# Changes to a minibinder against a DUF4920 domain-containing protein

The target was a bacterial DUF4920 domain-containing protein.

Target sequence: MRSKMFLAMLLMFVVACTQKTSEAEKYGAALSLNEQTKVSAILAAPESYLGKKVLIAGQVLDVCAKAGCWMEIASDQSEQKIKVKVNDGEIVFPMAAKGKTAKVEGEVYKIELTAEQALGYQKHVAEEQGVPFDSTSVTGAMTIYQIKGLGAEIGE

Starting binder sequence: PPPPIDFDDFLDFYNNEGGLFDDFKDRQRRRYERRGYDFDDEFSDDEFFDIYLDYIYEVQERARRQ

Predicted starting complex, target first:
Amino acid sequence: MRSKMFLAMLLMFVVACTQKTSEAEKYGAALSLNEQTKVSAILAAPESYLGKKVLIAGQVLDVCAKAGCWMEIASDQSEQKIKVKVNDGEIVFPMAAKGKTAKVEGEVYKIELTAEQALGYQKHVAEEQGVPFDSTSVTGAMTIYQIKGLGAEIGE
Amino acid sequence: PPPPIDFDDFLDFYNNEGGLFDDFKDRQRRRYERRGYDFDDEFSDDEFFDIYLDYIYEVQERARRQ
Repeated sequence: MRSKMFLAMLLMFVVACTQKTSEAEKYGAALSLNEQTKVSAILAAPESYLGKKVLIAGQVLDVCAKAGCWMEIASDQSEQKIKVKVNDGEIVFPMAAKGKTAKVEGEVYKIELTAEQALGYQKHVAEEQGVPFDSTSVTGAMTIYQIKGLGAEIGE
Repeated sequence: PPPPIDFDDFLDFYNNEGGLFDDFKDRQRRRYERRGYDFDDEFSDDEFFDIYLDYIYEVQERARRQ
């Protein structure tokens, strides 16, 4: 093997090993689960997932603009999404993640809203969507389900 | 644990109250400062509503652990 050709082959291998254009960006803890749970399955029976570690996958619909402390992940079903929240200082999601595919491992938790808090929440949602708020559509307390993110892989 | 508050009251309380809010606000300040933002920067309504939900959750968790 000629010294020049060996060196060129070695450089190509090294470059190929260090230049992975499709390599996912890793955040937080390494993913430990192999089997994915559909976001739609969580949202259909969320109480059965409380406190359980899940692995979800989906398109990143939005990221917290300033703090990078949350992202919204699209469900396998249209018009559904779930928010992934992270602890202070452990994970920071970049704005560049928006539009990419993410795998997220985390624990399902709930936020219980009183009837008055639910009213304010639904008013906020209506304002963000640019639609009139119908206060008569809010009939009582509600529960919001989110994922406390432990680790994520974000890439194409 | 403090009583539940609505979002409009949370905005007033967040800007003017001490105690639990001071500790909570310090954690939020550190979170934003690690990203290079001044905590006094203007939040979008969505960002500030997310802070409100974090507060509700923290109050809820403190009550459960007691």

All structures and binding effects here were computed rather than measured, and they may be mistaken.

## Round 1: F49M

The first round looked at F49M, and the prediction was essentially no effect on binding. In the binder's third helix, Phe49 rested against target Gly120, Tyr121 and His124. Methionine kept Tyr121 and His124, suggesting that a flexible nonpolar chain could stand in for the ring in this pose. The starting design remained the current lead.

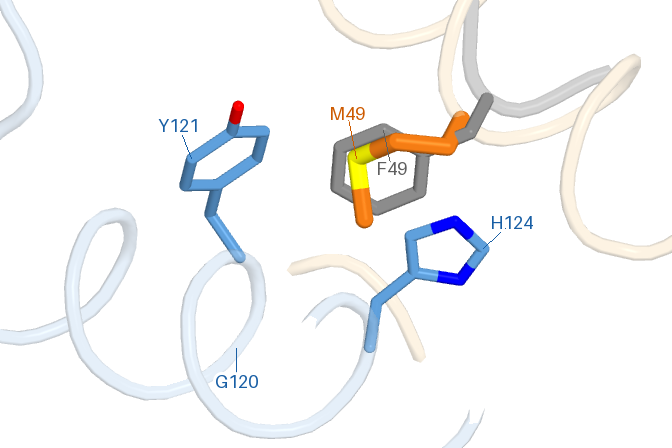
F49M beside target Gly120, Tyr121 and His124, with the old side chain in gray, the new one in orange and target residues in blue. Dashes in these pictures mark polar contacts in a single prediction; some don't hold up in repeat predictions, and the text doesn't count them.

## Round 2: F49G

The binder bearing F49G was predicted to stick to the target about as well as the current lead. Glycine only grazed target Tyr121 and His124, and binder Ile56 lost target Gln117. However, binder Phe7 now reached target Gly120 and His124, and the backbone of binder Asp45 hydrogen-bonded to that histidine. These contacts may have made up for the missing ring. The change was not kept.

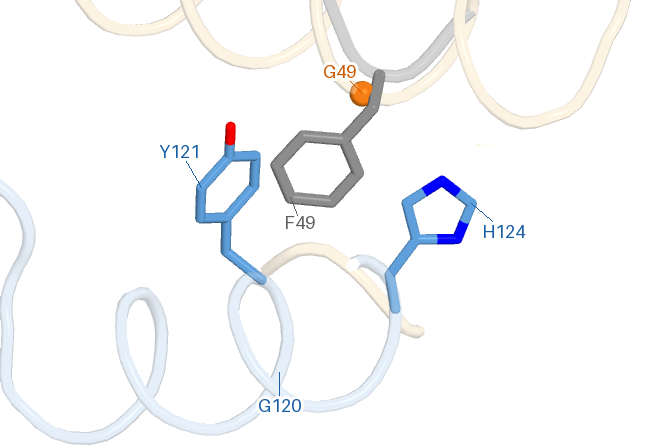
F49G with target Gly120, Tyr121 and His124.

## Round 3: Q60W

Carrying Q60W, the binder was expected to attach far less firmly than the current lead. Gln60, in the binder's third helix, had hydrogen-bonded to the backbone of target Lys110 and Glu112. The variant could not be placed reliably on the target, so its contacts were unknown. A slender amide probably suited this exposed strand backbone better than a bulky indole, and glutamine stayed.

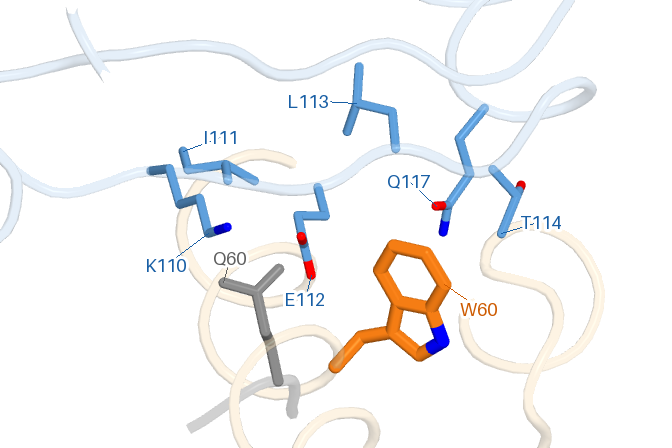
Q60W laid onto the earlier design's pose, with target Lys110 through Thr114 and Gln117.

## Round 4: R31W

With R31W, the modelled complex appeared more stable than that of the current lead. Arg31, in the binder's second helix, had touched target Cys69 and formed a salt bridge with Asp88, but it also lay near the target's positive Lys85. Tryptophan gave up the bridge and spread across target Cys69, Val86, Asn87, Asp88 and Gly89. Binder Asp46 also gained contact with target His124. Broader packing and relief of charge repulsion may both have helped. This variant became the current lead.

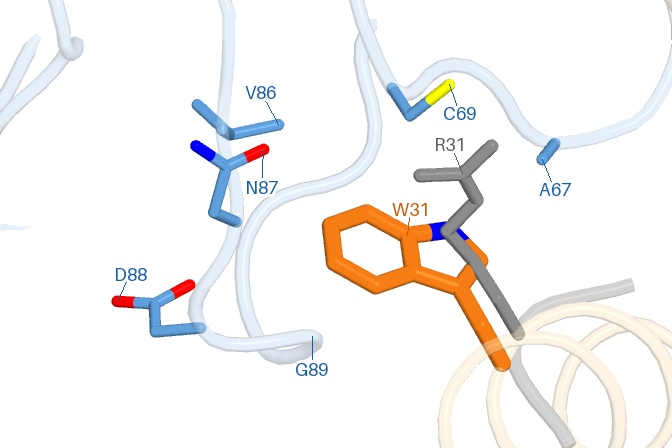
R31W with target Ala67, Cys69 and Val86 through Gly89.

## Round 5: D54P

This round looked at D54P, and the prediction was a large loss of binding. Asp54, in the binder's third helix, had made a salt bridge with target Lys85, whereas the variant had no dependable bound structure. Proline removed both the negative charge and a backbone hydrogen-bond donor within the helix, and either loss could have been responsible. The change was dropped.

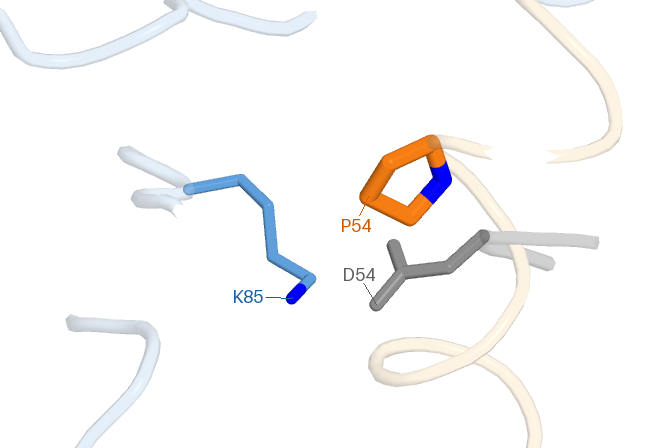
D54P with target Lys85.

## Round 6: F43Y

The binder bearing F43Y was predicted to hold the target about as well as the current lead. Phe43, in a binder loop, had leaned on target Lys66, which tyrosine only brushed. The binder also moved. Its Leu20 met target Glu116 and its Asp22 paired with target Lys123, while its Asp45 approached the like-charged target Glu127. Binder Pro4, Ile5 and Trp31 lost target Thr114, Gln117 and Cys69, respectively. Gains and losses apparently balanced, and the change was not adopted.

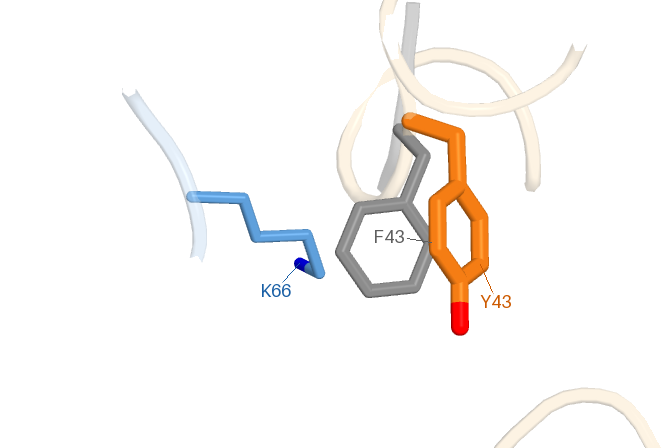
F43Y with target Lys66.

## Round 7: Y32R and E42R

Carrying Y32R and E42R, the binder was expected to attach less firmly than the current lead. In its second helix, Tyr32 had touched target Ala67. Arg32 kept that contact but also pressed a positive charge against target Lys66. In the following binder loop, the backbone of Glu42 had hydrogen-bonded to the same lysine, while Arg42 found no lasting partner. Binder Arg35 lost its hydrogen bond to target Ala67, and binder Phe43 left target Lys66.

Repulsion near the lysine was a plausible cause, although neither change was tested alone. Both were discarded.

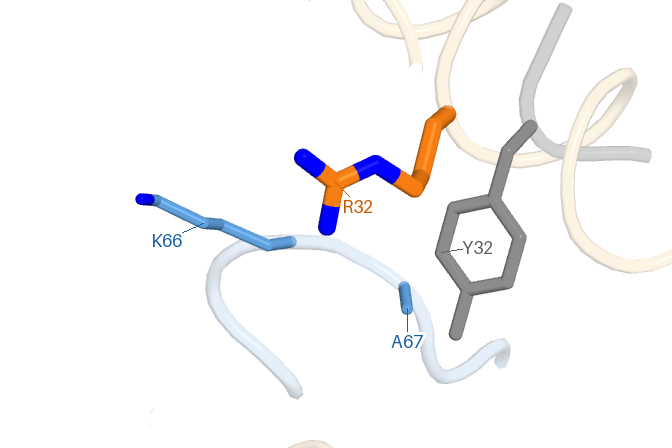
Y32R with target Lys66 and Ala67.

## Round 8: W31M

With W31M, the computed complex appeared less stable than that of the current lead. Methionine touched target Ala67 and Cys69 but gave up the stretch from Val86 to Gly89 that tryptophan had covered. Elsewhere, binder Tyr32 gained target Lys66, binder Tyr37 lost its hydrogen bond to that lysine's backbone, and binder Asp46 hydrogen-bonded to target His124.

Since methionine is also uncharged, the comparison suggested that tryptophan's broad face had contributed something beyond the removal of arginine's charge. Trp31 stayed in the binder.

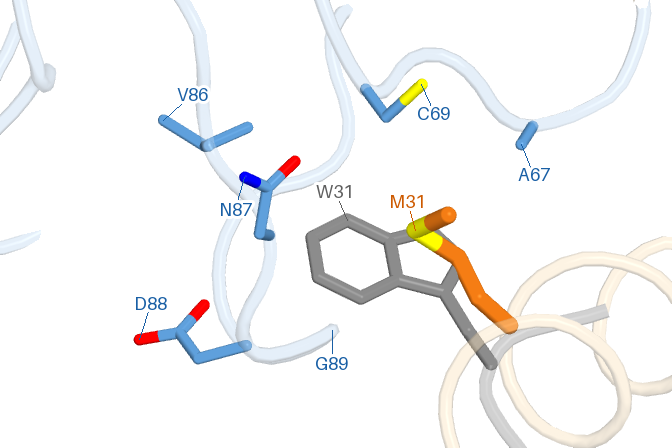
W31M with target Ala67, Cys69 and Val86 through Gly89.

## Round 9: L53W

This round looked at L53W, and the prediction was stronger binding. Leu53, in the binder's third helix, had sat against target Tyr121 and Ile144. Tryptophan kept both, extended to target Ile111, Leu113 and Gln146, and hydrogen-bonded to that glutamine. The indole seemed to fill this largely nonpolar patch more completely while offering its NH to a polar neighbour.

The binder also settled into a different position. The backbone of its Gly18 hydrogen-bonded to target Gln117, and its Leu20 lay against target Glu116 and Gln117. Binder Pro4, Ile5 and Trp31 let go of target Thr114, Gln117 and Cys69, respectively. The design with R31W and L53W became the current lead.

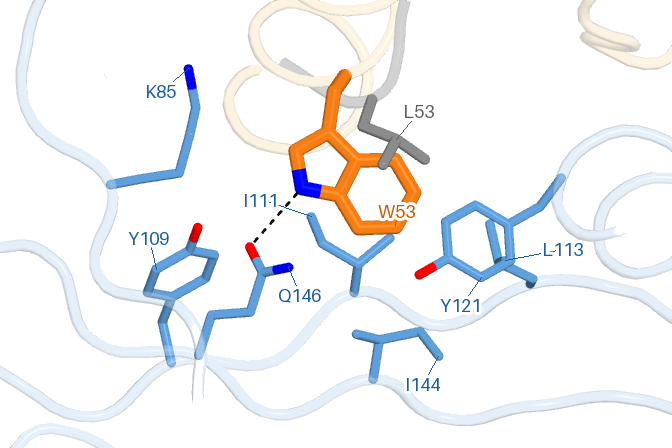
L53W with target residues including Ile111, Leu113, Tyr121, Ile144 and Gln146.

## Round 10: F49T

The binder bearing F49T was predicted to stick far worse than the current lead. Binder Phe49 had contacted target Tyr121 and His124, but threonine reached only Tyr121. The pose moved, bringing binder Tyr32 and Glu42 back to the target loop around Lys66 and breaking the contacts of binder Gly18 and Leu20 with the target helix.

Threonine is short and branches next to the backbone, which suits helices poorly. Yet even glycine had been tolerated here in round 2, so the phenyl ring may have become important only in the arrangement that followed R31W and L53W. The change was rejected.

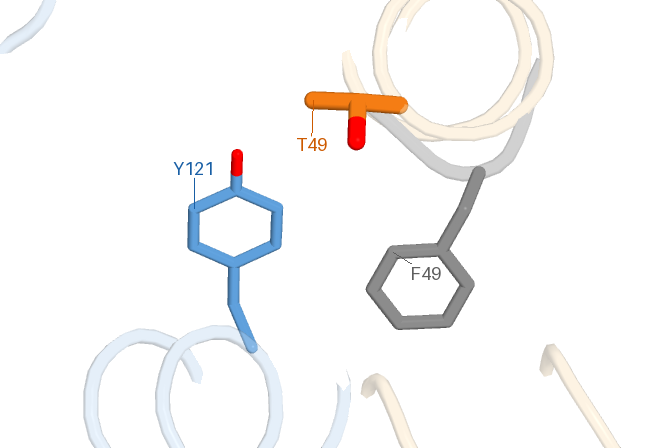
F49T with target Tyr121, the old binder laid onto the new pose.

## Round 11: R64K

Carrying R64K, the binder was expected to attach less firmly than the current lead. Arg64, near the end of the binder's third helix, had lain against target Lys110, hydrogen-bonded to its backbone and formed a salt bridge with target Glu112. Lysine made no persistent contact. Binder Gln60 also lost its packing against target Glu112, and binder Gly18 its bond to target Gln117. Positive charge alone seemed insufficient without arginine's reach and its forked hydrogen-bonding tip. Arginine was retained.

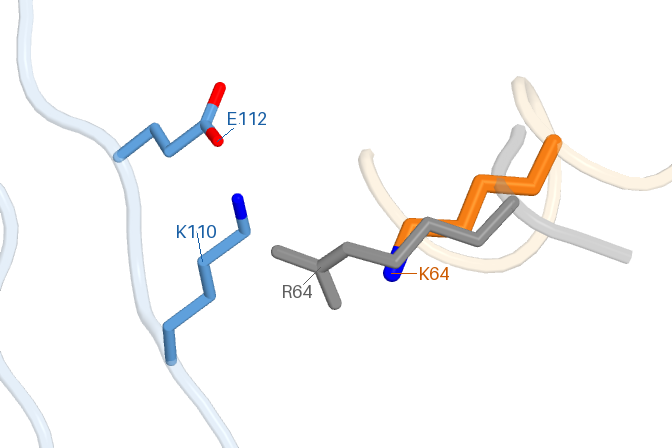
R64K with target Lys110 and Glu112.

## Round 12: Y14F

With Y14F, the modelled complex appeared less stable than that of the current lead. At this position in the binder's first helix, both rings only skimmed target Gln117, so direct contacts did not explain the result. The hydrogen bond from binder Gly18 to that glutamine disappeared, hinting that the hydroxyl might have helped position the binder's loop. The change was not kept.

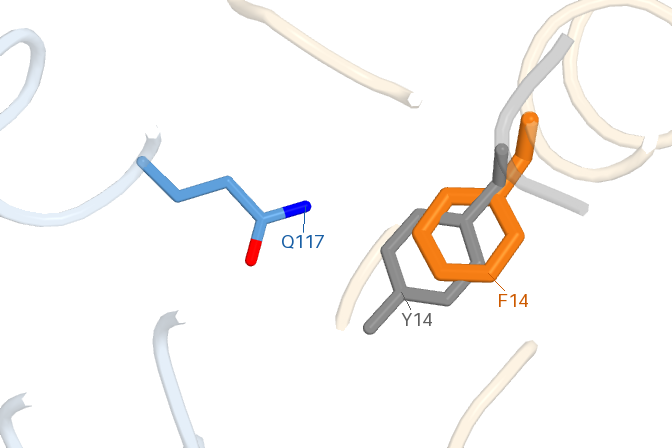
Y14F with target Gln117.

## Round 13: F21Y

This round looked at F21Y, and the prediction was much weaker binding. Phe21, in the binder's second helix, had rested against target His124, but no trustworthy placement emerged for the variant. The added hydroxyl may have been crowded or buried without a partner, though there were no contacts to confirm this. The current lead stood.

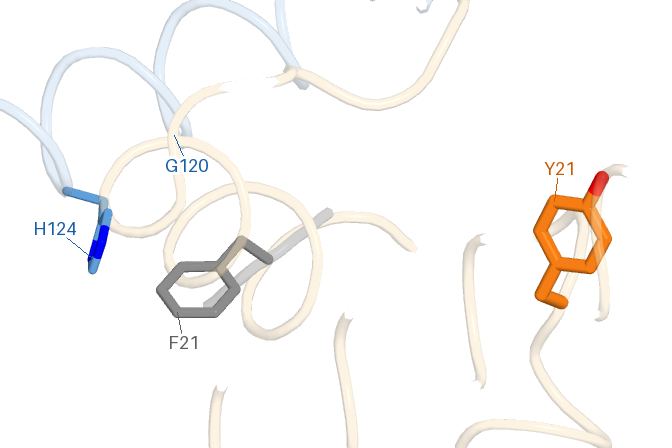
F21Y laid onto the earlier design's pose, with target Gly120 and His124.

## Round 14: D22W and I56F

The binder bearing D22W and I56F was predicted to stick far worse than the current lead. Asp22, in its second helix, had formed a salt bridge with target Lys123, and Ile56, in its third, had touched target Ile111. How the variant would sit on the target was uncertain. The lost charge pair or extra bulk at either site could have mattered, and the two changes could not be separated. Neither was carried forward.

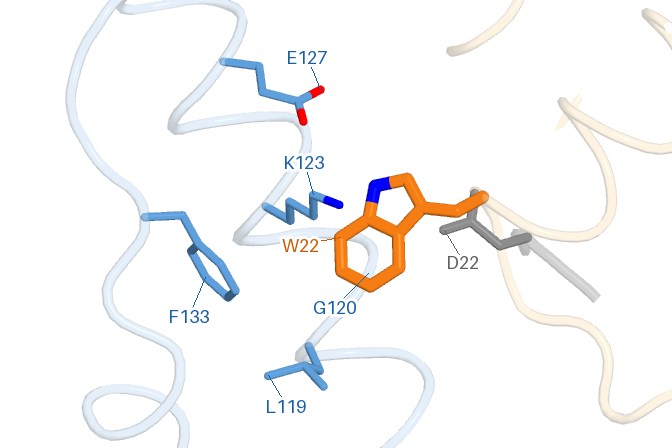
D22W with target Leu119, Gly120, Lys123, Glu127 and Phe133.

## Round 15: F49L

Carrying F49L, the binder was expected to attach far less firmly than the current lead. Binder Phe49 had lain against target Tyr121 and His124, while the leucine variant yielded no reliable complex. Leucine is nonpolar and favors helices, so poor helix formation seemed unlikely to explain both this result and threonine's. More probably, this pose depended on a flat aromatic ring in a way the starting pose had not. Phenylalanine stayed.

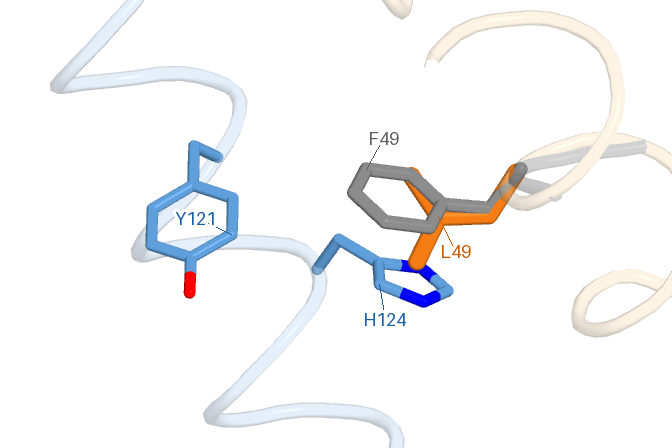
F49L laid onto the earlier design's pose, with target Tyr121 and His124.

## Round 16: D22Y and D50E

With D22Y and D50E, the computed complex appeared more stable than that of the current lead. Binder Tyr22 gave up aspartate's salt bridge with target Lys123, but lay along target Gly120 and Lys123 and hydrogen-bonded to Glu127. In the binder's third helix, Asp50 had by now been touching only target Cys69. The longer Glu50 kept that contact, added packing and a hydrogen bond with target Trp70, and formed a salt bridge with target Lys85.

Either change, or both, could have supplied the gain. The result also suggested that the salt bridge given up in round 14 was not indispensable. Both changes were kept.

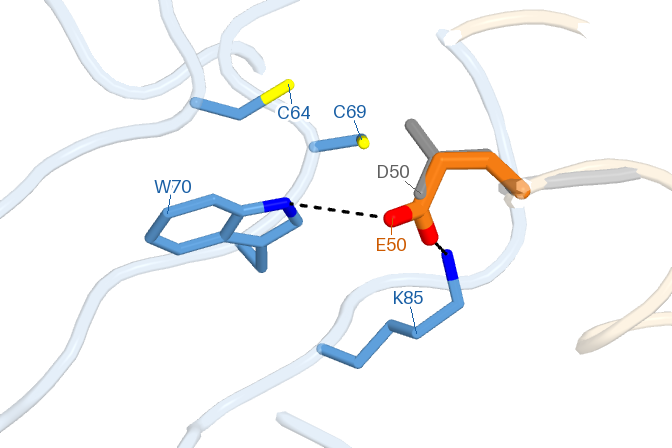
D50E with target Cys64, Cys69, Trp70 and Lys85.

## The final design

The best design carried D22Y, R31W, D50E and L53W. It was predicted to bind far better than the starting design, and its interface was modelled with confidence.

Final binder sequence: PPPPIDFDDFLDFYNNEGGLFYDFKDRQRRWYERRGYDFDDEFSDDEFFEIYWDYIYEVQERARRQ

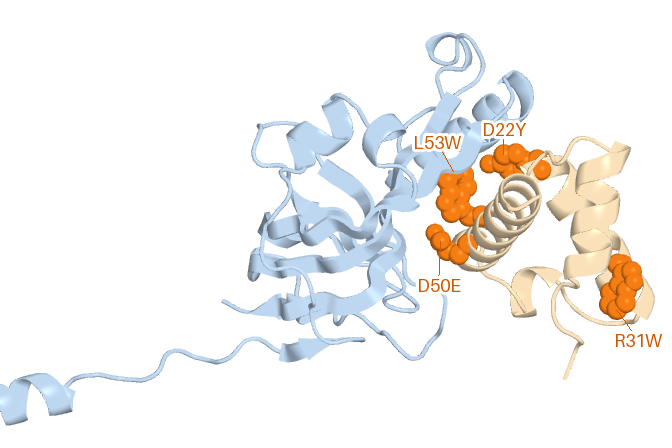
The whole final complex, with the target in pale blue, the binder in pale orange and the side chains changed from the start as orange spheres.

## What this target wanted from a binder

The predictions favored an interface built around the binder's third helix. At its centre, Trp53 offered a large aromatic surface to target Ile111, Leu113, Tyr121 and Ile144, plus a hydrogen bond to Gln146. Binder Ile56 and Tyr57 extended the packing over target Ile111, though neither was tested alone. The binder's acidic Glu50 and Asp54 paired with target Lys85, while its Gln60 and Arg64 supplied long polar side chains for the target strand from Lys110 to Glu112.

Against the target helix, the models favored phenylalanine at binder positions 21 and 49, both beside target His124. The binder's Gly18 and Leu20 held target Gln117, perhaps supported by binder Tyr14. Binder Tyr22 reached target Glu127, but was favored only as tested, together with Glu50. Tryptophan at binder position 31 helped in the earlier pose, although it was not among the final contacts.

The predictions argued against proline at binder position 54, tryptophan at 60 and the pair of arginines at 32 and 42 near target Lys66. In the later pose, they also disfavored F49T, the combination of D22W and I56F, and even the conservative Y14F, F21Y, F49L and R64K. Position 49 suggested a further caution: tolerance seen in one predicted pose could disappear once the binder had moved.